The target was the TnpV protein from Roseburia.

Target sequence: MNTTETDEMTFFERNGIRYEQRGDFLYPFLGACDNATITGVGKYGTLWMTWLFELDRRLHRKYLLEGTLIEKAMEFQEYACELENEIINATGISLGSTDDYLSVLVQQRQKWEVAQEIITHDGRVAIMKNKELREKEIKKRLEEA

Starting minibinder sequence: SVEEAEDLIEEEFDRLQDKLFEAMQAAVDAAEEEGFSDDEILRIYFYFFLEMARIGRVFGRIKKRIREKARKQ

Modelled complex:
């Protein structure tokens, strides 16, 4: 390593976050977590938490204080994985000759990208719709008081 | 009052959540500048939300104990 790297602390080092080695690379260590939680929340559960924080901060905080946020994220992950499989299976892949293997790989990547867009839209709309319904119920109760 | 104590706890947690969000966003920005993949960046979000959840459970238990004490009096 050169002297510039040793003289310049990364953002993570300045904030007391150590690095850990995973394979050939160093990664910032941000916390310990068992594999069941990592797998159960997954990609979509993590994305759902970012959407909830962005779109409905009050509900996000409520789930944090109730201790249910991670459980809700796991529920979305499970739902999203089922939907992803349905989308992928509904768009079949032609596995004819092997003479156009790269075209098949490109098609698979496109199907995954489309599935993620559908799931993202579905998840974000559900959060916004739930927020709108809650706000209407609150307004209705205040008018009856 | 119990309601005032619960409001103070929620306000304190909200301030802590804001600080953790700022730290999370700064960590994501730094990771993007260092060329982290999308999966690595998503892992940063994941761990920060886990930390928020851990702290949220502590604050939630404190709120619950305050309400329970008030009921017994």
């Amino acid at each position: 390593m050169n002297t510039t790297e040793t003289d310049e602390m990364t953002f993570f080092e300045r904030n007391g976050i150590r690095y850990e080695q995973r394979g050939d690379f160093l990664y910032p260590f941000l916390g310990a977590c068992d594999n069941a939680t990592i797998t159960g929340v997954g990609k979509y559960g993590t994305l759902w938490m970012t959407w909830l924080f962005e779109l409905d901060r009050r509900l996000h905080r409520k789930y944090l204080l109730e201790g249910t946020l991670i459980e809700k994220a796991m529920e979305f992950q499970e739902y999203a994985c089922e939907l992803e499989n349905e989308i992928i299976n509904a768009t079949g892949i032609s596995l004819g000759s092997t003479d156009d293997y790269l075209s098949v790989l490109v098609q698979q990547r496109q199907k995954w990208e489309v599935a993620q867009e559908i799931i993202t839209h579905d998840g974000r709309v559900a959060i916004m719709k739930n927020k709108e319904l809650r706000e209407k119920e609150i307004k209705k109760r205040l008018e009856e008081a | 009052s119990v309601e005032e104590a619960e409001d103070l706890i929620e306000e304190e947690f909200d301030r802590l959540q804001d600080k953790l969000f700022e730290a999370m966003q700064a960590a994501v920005d730094a990771a993007e500048e260092e060329g982290f993949s999308d999966d690595e960046i998503l892992r940063i979000y994941f761990y920060f939300f886990l930390e928020m959840a851990r702290i949220g459970r502590v604050f939630g238990r404190i709120k619950k104990r305050i309400r329970e004490k008030a009921r017994k009096q």

All structures and outcomes described here were predicted by computation; none was measured experimentally.

In the first trial, predicted engagement of the target by the Glu40Arg+Phe49Tyr variant waned sharply. In the starting design, binder Glu40 had rested against target Tyr27, while Phe49, on the binder's second helix, lay among target Met49, Thr50, Phe53 and His60. The variant, with one charge reversed and a hydroxyl added to the ring, had no reliable bound pose. The two effects could not be separated, and the starting sequence remained the working design.

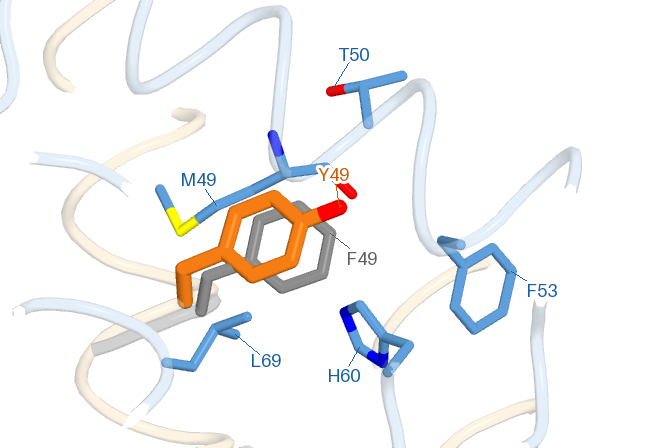
Phe49Tyr beside target Met49, Thr50, Phe53 and His60, with the old side chain in gray, the new one in orange and target residues in blue. Only one of the repeated predictions is pictured each time, with dashes for its possible hydrogen bonds; some don't hold up in repeat predictions, and the text doesn't count them.

Given Phe49Leu alone, the binder was expected to bind much worse. Leucine kept the position hydrophobic, yet no dependable complex emerged. The site between target Met49 and His60 apparently needed something beyond hydrophobicity, perhaps a flat ring.

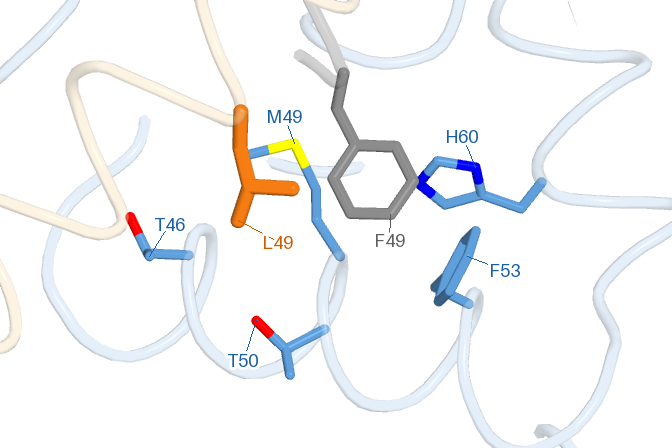
Phe49Leu with target Thr46, Met49, Thr50, Phe53 and His60.

Introduced into the working design, Phe49Val greatly loosened predicted binding. The pose again became uncertain. Short and branched close to the backbone, valine probably could not reach across the surface that phenylalanine had covered.

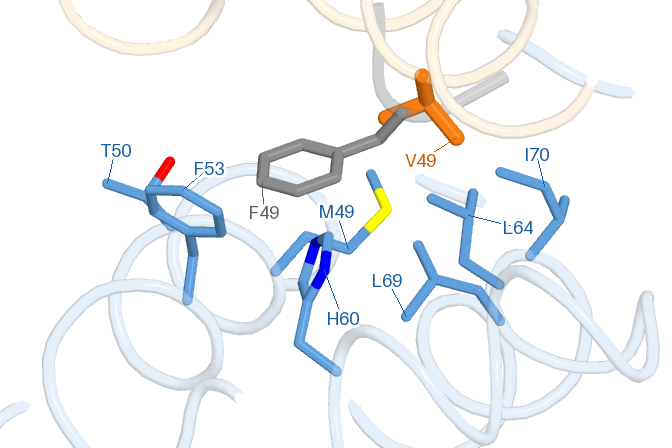
Phe49Val among target residues including Met49, Thr50, Phe53 and His60.

The modelled effect of Phe21Val+Gly56Ile on binding was strongly unfavorable. Binder Phe21, on the first helix, had packed against target Phe53, and Gly56, on the second, had only grazed target Leu64 and Leu65. The variant could not be placed with confidence. Either a gap beside Phe53 or crowding near the leucines could have been responsible.

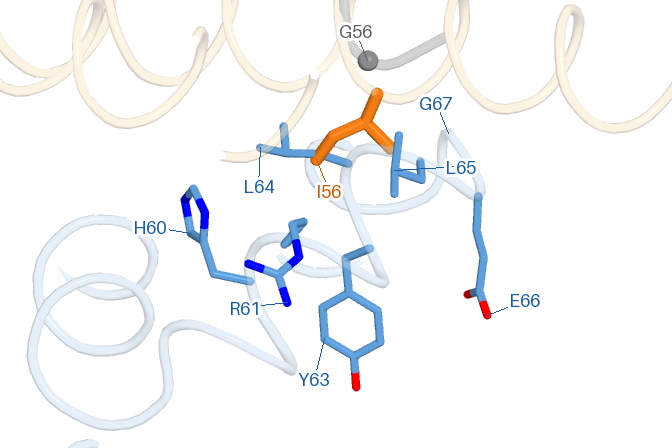
Gly56Ile laid onto the earlier design's pose, near target His60, Arg61, Leu64 and Leu65.

In the fifth trial, Gly56Gln was predicted to weaken binding severely. This replacement alone left the binder without a credible pose. Since both variants with a side chain here had fared badly, glycine's slight contact with the target leucines probably reflected a close approach with little room to spare.

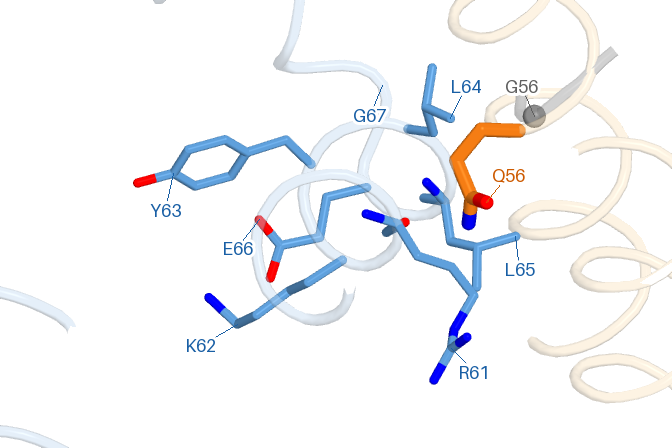
Gly56Gln laid onto the earlier design's pose, near target Tyr63, Leu64, Leu65 and Gly67.

Computed engagement by the Glu10Asp+Glu40Ile variant declined. Binder Glu10 had packed on target Leu65, but the shorter aspartate made no consistent contact, whereas Ile40 still lay against target Tyr27. Binder Arg43 gained a hydrogen bond to target Asn35, among other new contacts, but Gln17 lost its bond to target His60, and Leu42 and Phe46 lost some packing. Neither replacement could be singled out.

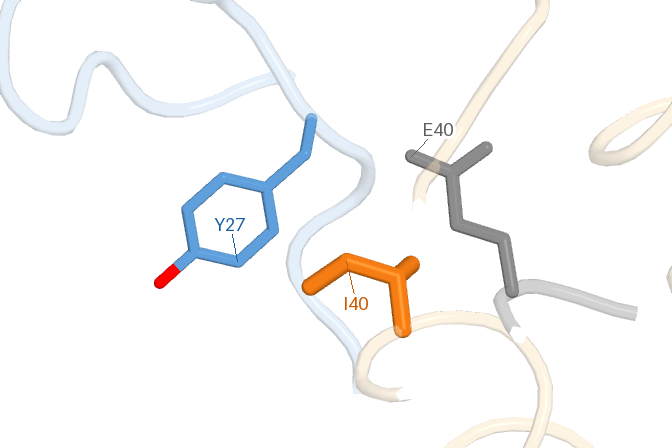
Glu40Ile beside target Tyr27.

With Phe13Trp, the binder was expected to hold the target far less well. Binder Phe13 had nestled against target Arg61, Leu64 and Leu65, and the tryptophan variant had no trustworthy pose. The larger double ring may have overfilled a site that suited a single ring.

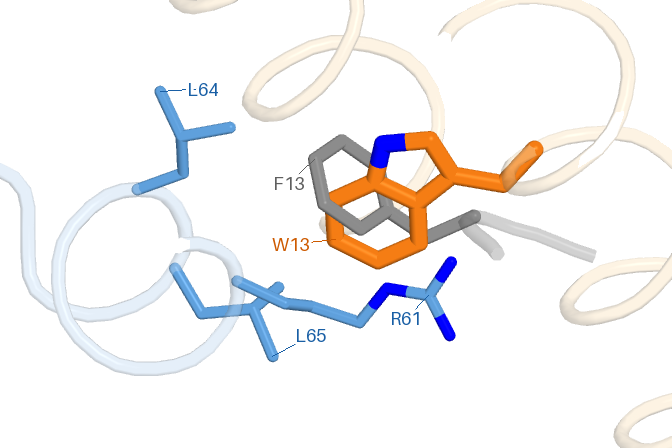
Phe13Trp with target Arg61, Leu64 and Leu65.

Built into the working design, Glu40Asn roughly preserved predicted binding. Asparagine lost the contact with target Tyr27, and binder Ala30 and Phe36 came away from target Phe11 and Pro28. However, binder Arg43 also ceased to sit near the like charge of target Arg22, which may have offset those losses. The replacement was not adopted.

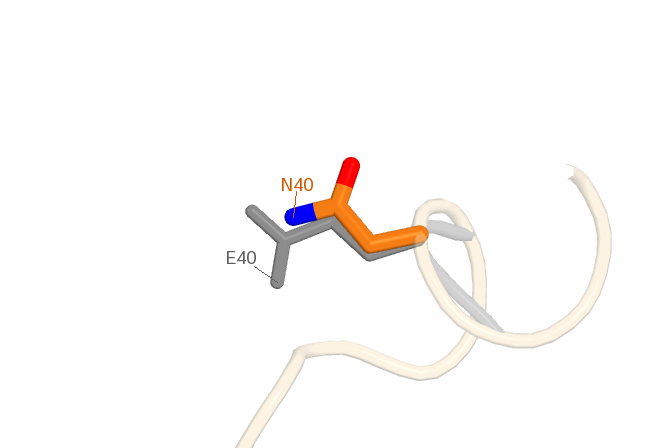
Glu40Asn with the old binder laid onto the new pose, where no target residue is close enough to be drawn.

The computed effect of Ala27Val+Leu50Val on binding was unfavorable. Binder Ala27 had fitted against target Phe11 and Phe12, but the bulkier valine kept no stable contact, and binder Ala26, Ala30 and Phe36 also lost packing. Binder Leu50 had reached target Cys33 and Ile70, whereas Val50 only brushed Ile70. Valine may have been too large at one site, too small at the other, or both.

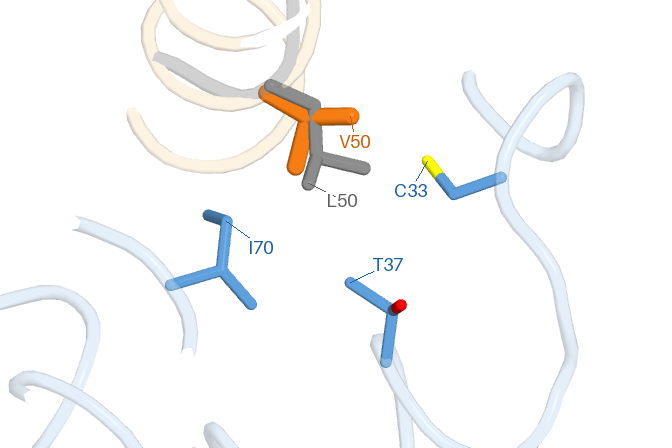
Leu50Val with target Cys33, Thr37 and Ile70.

In the tenth trial, Glu10Thr+Ala30Val was predicted to weaken binding. The pose shifted, with binder Thr10 meeting target Arg61 instead of Leu65, and Val30 losing the alanine's contact with target Phe11. Binder Ala26, Ala27 and Phe36 lost contacts too. As in the preceding trial, enlarging an alanine coincided with loosening around Phe11 and Phe12, though the second replacement left the cause open.

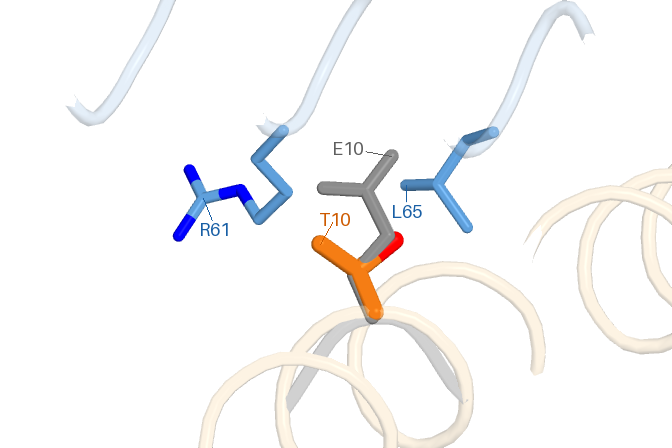
Glu10Thr near target Arg61 and Leu65, with the old binder laid onto the new pose.

Predicted engagement by the Phe21Met+Ala26Glu variant intensified. Binder Met21 took over the packing on target Phe53, a plausible role for a flexible, nonpolar side chain, and Glu26 touched target Phe11 as alanine had. Binder Gln17 lost its hydrogen bond to target His60, and Asp18 its salt bridge to target Arg57, so the contacts did not explain the gain. Both replacements entered the working design.

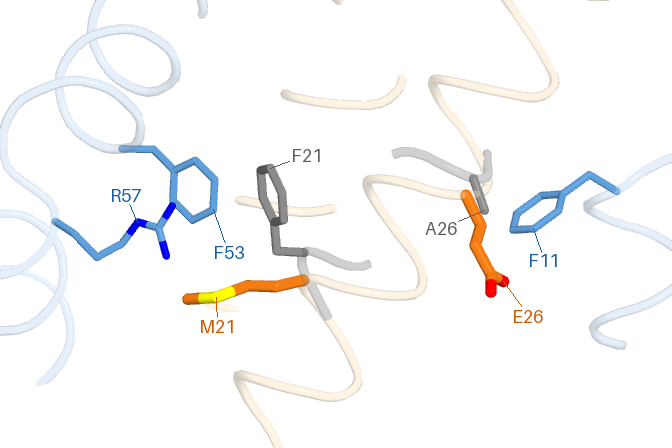
Phe21Met+Ala26Glu with target Phe11, Phe53 and Arg57.

Given Phe49His, the binder was expected to bind better. Histidine gave up the contact with target Phe53 but still packed on Met49 and His60, and it formed a hydrogen bond to Thr50. Binder Glu10 also gained packing on target Leu65, and Asp14 gained a salt bridge and a backbone hydrogen bond with target Arg57. A compact polar ring seemed to suit this partly polar site, offering both the flat face that leucine and valine lacked and a partner for threonine. His49 was carried forward.

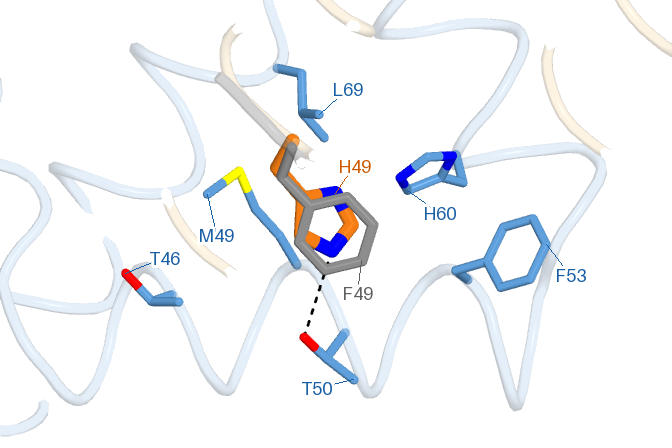
Phe49His with target Met49, Thr50, Phe53 and His60.

Added to the working design, Phe36Val+Glu40Ile markedly loosened predicted binding. Phe36, in the loop between the binder's helices, had by then covered target Met1, Phe12, Tyr27 and Pro28; valine held none of them steadily. Ile40 kept the packing on Tyr27 but could not form the salt bridge that Glu40 now made with target Arg22. Binder Glu34 also lost its hydrogen bond to target Tyr19, and Ala30 and Ile44 lost packing. This end of the interface appeared to depend on the ring, the charge or both.

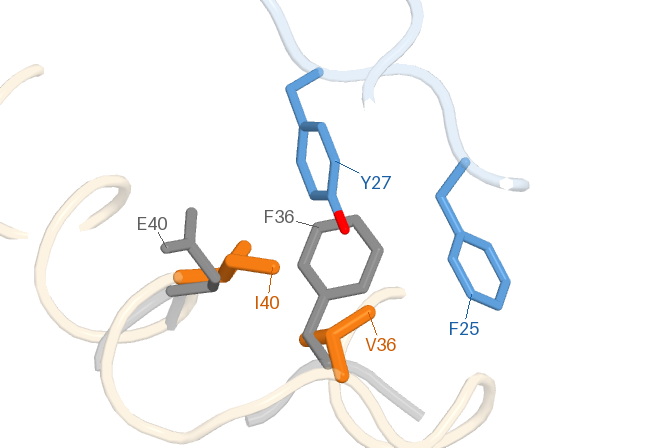
Phe36Val+Glu40Ile near target Phe25 and Tyr27, with the old binder laid onto the new pose.

The predicted effect of His49Tyr on binding was unfavorable. Tyrosine packed on target Met49, Thr50 and His60, but the hydrogen bond to Thr50 disappeared, as did the recently gained contacts of binder Glu10 and Asp14. A polar ring was evidently not sufficient: the longer tyrosine probably placed its hydroxyl poorly for Thr50. Histidine was retained.

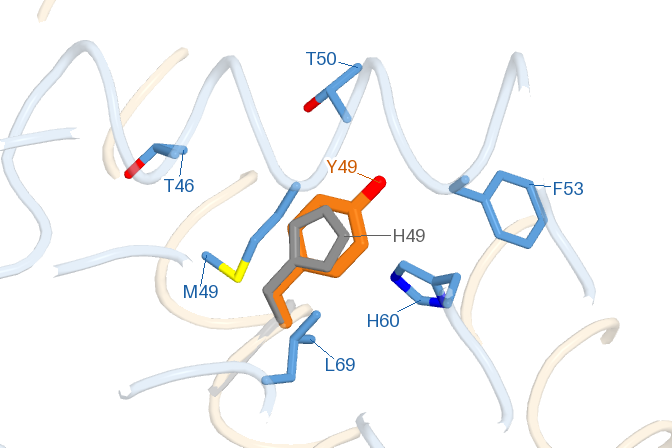
His49Tyr with target Met49, Thr50, Phe53 and His60.

In the next trial, Glu34Asp+Gly60Ile was predicted to weaken binding drastically. Binder Glu34, at the end of the first helix, had packed on target Thr10 and Phe12 and hydrogen-bonded to Tyr19, while binder Gly60 had scarcely reached target Leu65. No convincing pose remained. Aspartate may have fallen short of Tyr19, or isoleucine may have crowded Leu65.

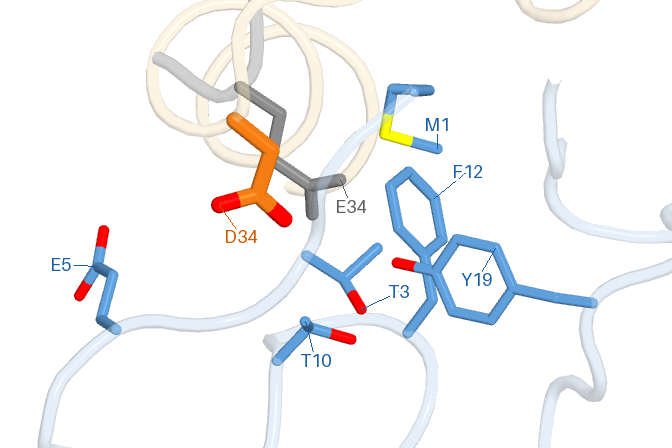
Glu34Asp laid onto the earlier design's pose, near target Thr10, Phe12 and Tyr19.

Modelled engagement by the Asp14Glu+Leu42Ile variant increased. Binder Asp14 had paired with target Arg57 and Arg61; the longer glutamate left Arg57 and packed along Arg61 while keeping that salt bridge. Ile42 touched target Lys43, Thr46 and Leu47, as leucine had. Binder Gln17 gained packing and a hydrogen bond with Arg61, and His49 added a bond to the backbone of target Thr50. This richer polar network may have explained the gain, although neither replacement was tested alone. Both were kept.

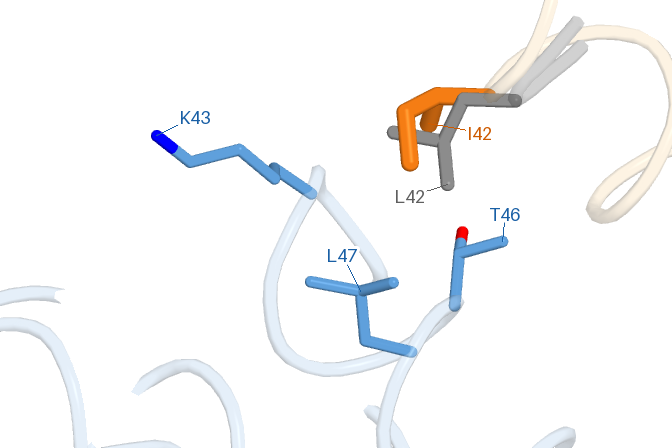
Leu42Ile with target Lys43, Thr46 and Leu47.

This variant was the best design overall. It differed from the start by Asp14Glu+Phe21Met+Ala26Glu+Leu42Ile+Phe49His and was predicted to bind far better, with a confidently modelled interface.

Final minibinder sequence: SVEEAEDLIEEEFERLQDKLMEAMQEAVDAAEEEGFSDDEIIRIYFYFHLEMARIGRVFGRIKKRIREKARKQ

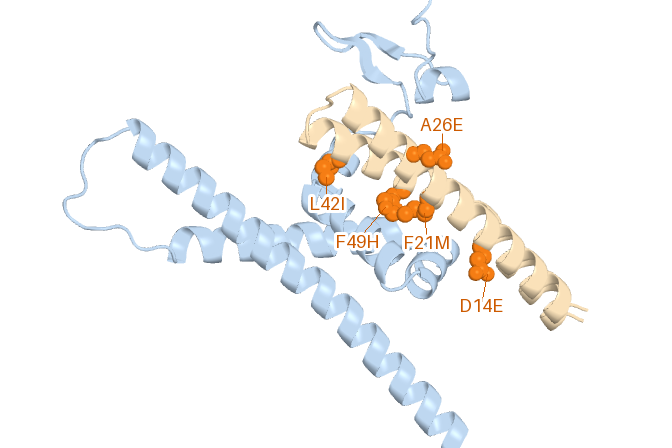
The final complex, with the target in pale blue, the binder in pale orange and the side chains that differ from the start as orange spheres.

Taken together, the predictions favored a binder that matched side-chain size closely to the target's surface and supplied polar partners where the target offered them. Single replacements gave the clearest evidence. Position 49 was best served by histidine, packed on target Met49 and His60 and hydrogen-bonded to Thr50. Position 13 preferred phenylalanine to tryptophan against target Arg61, Leu64 and Leu65, and position 56 preferred glycine beside the same leucines.

Paired replacements gave more tentative support to binder Glu14 against target Arg61, Met21 on Phe53, Glu26 on Phe11 and Ile42 by Leu47. They likewise favored retaining binder Ala27 and Ala30 near target Phe11, Glu34 at Tyr19, Phe36 over Tyr27 and Pro28, Leu50 by Cys33, and Glu10 and Gly60 near Leu65. Binder Glu40 paired with target Arg22 in the final model, although asparagine had been tolerated earlier. Binder Asp18, Phe46 and Tyr47 also contributed contacts but were never varied. The changes to avoid, by these predictions, were leucine, valine or tyrosine at 49, added bulk at 13 or 56 and, less certainly, enlarging residues 27, 30 and 60 or shortening those that reached across to the target.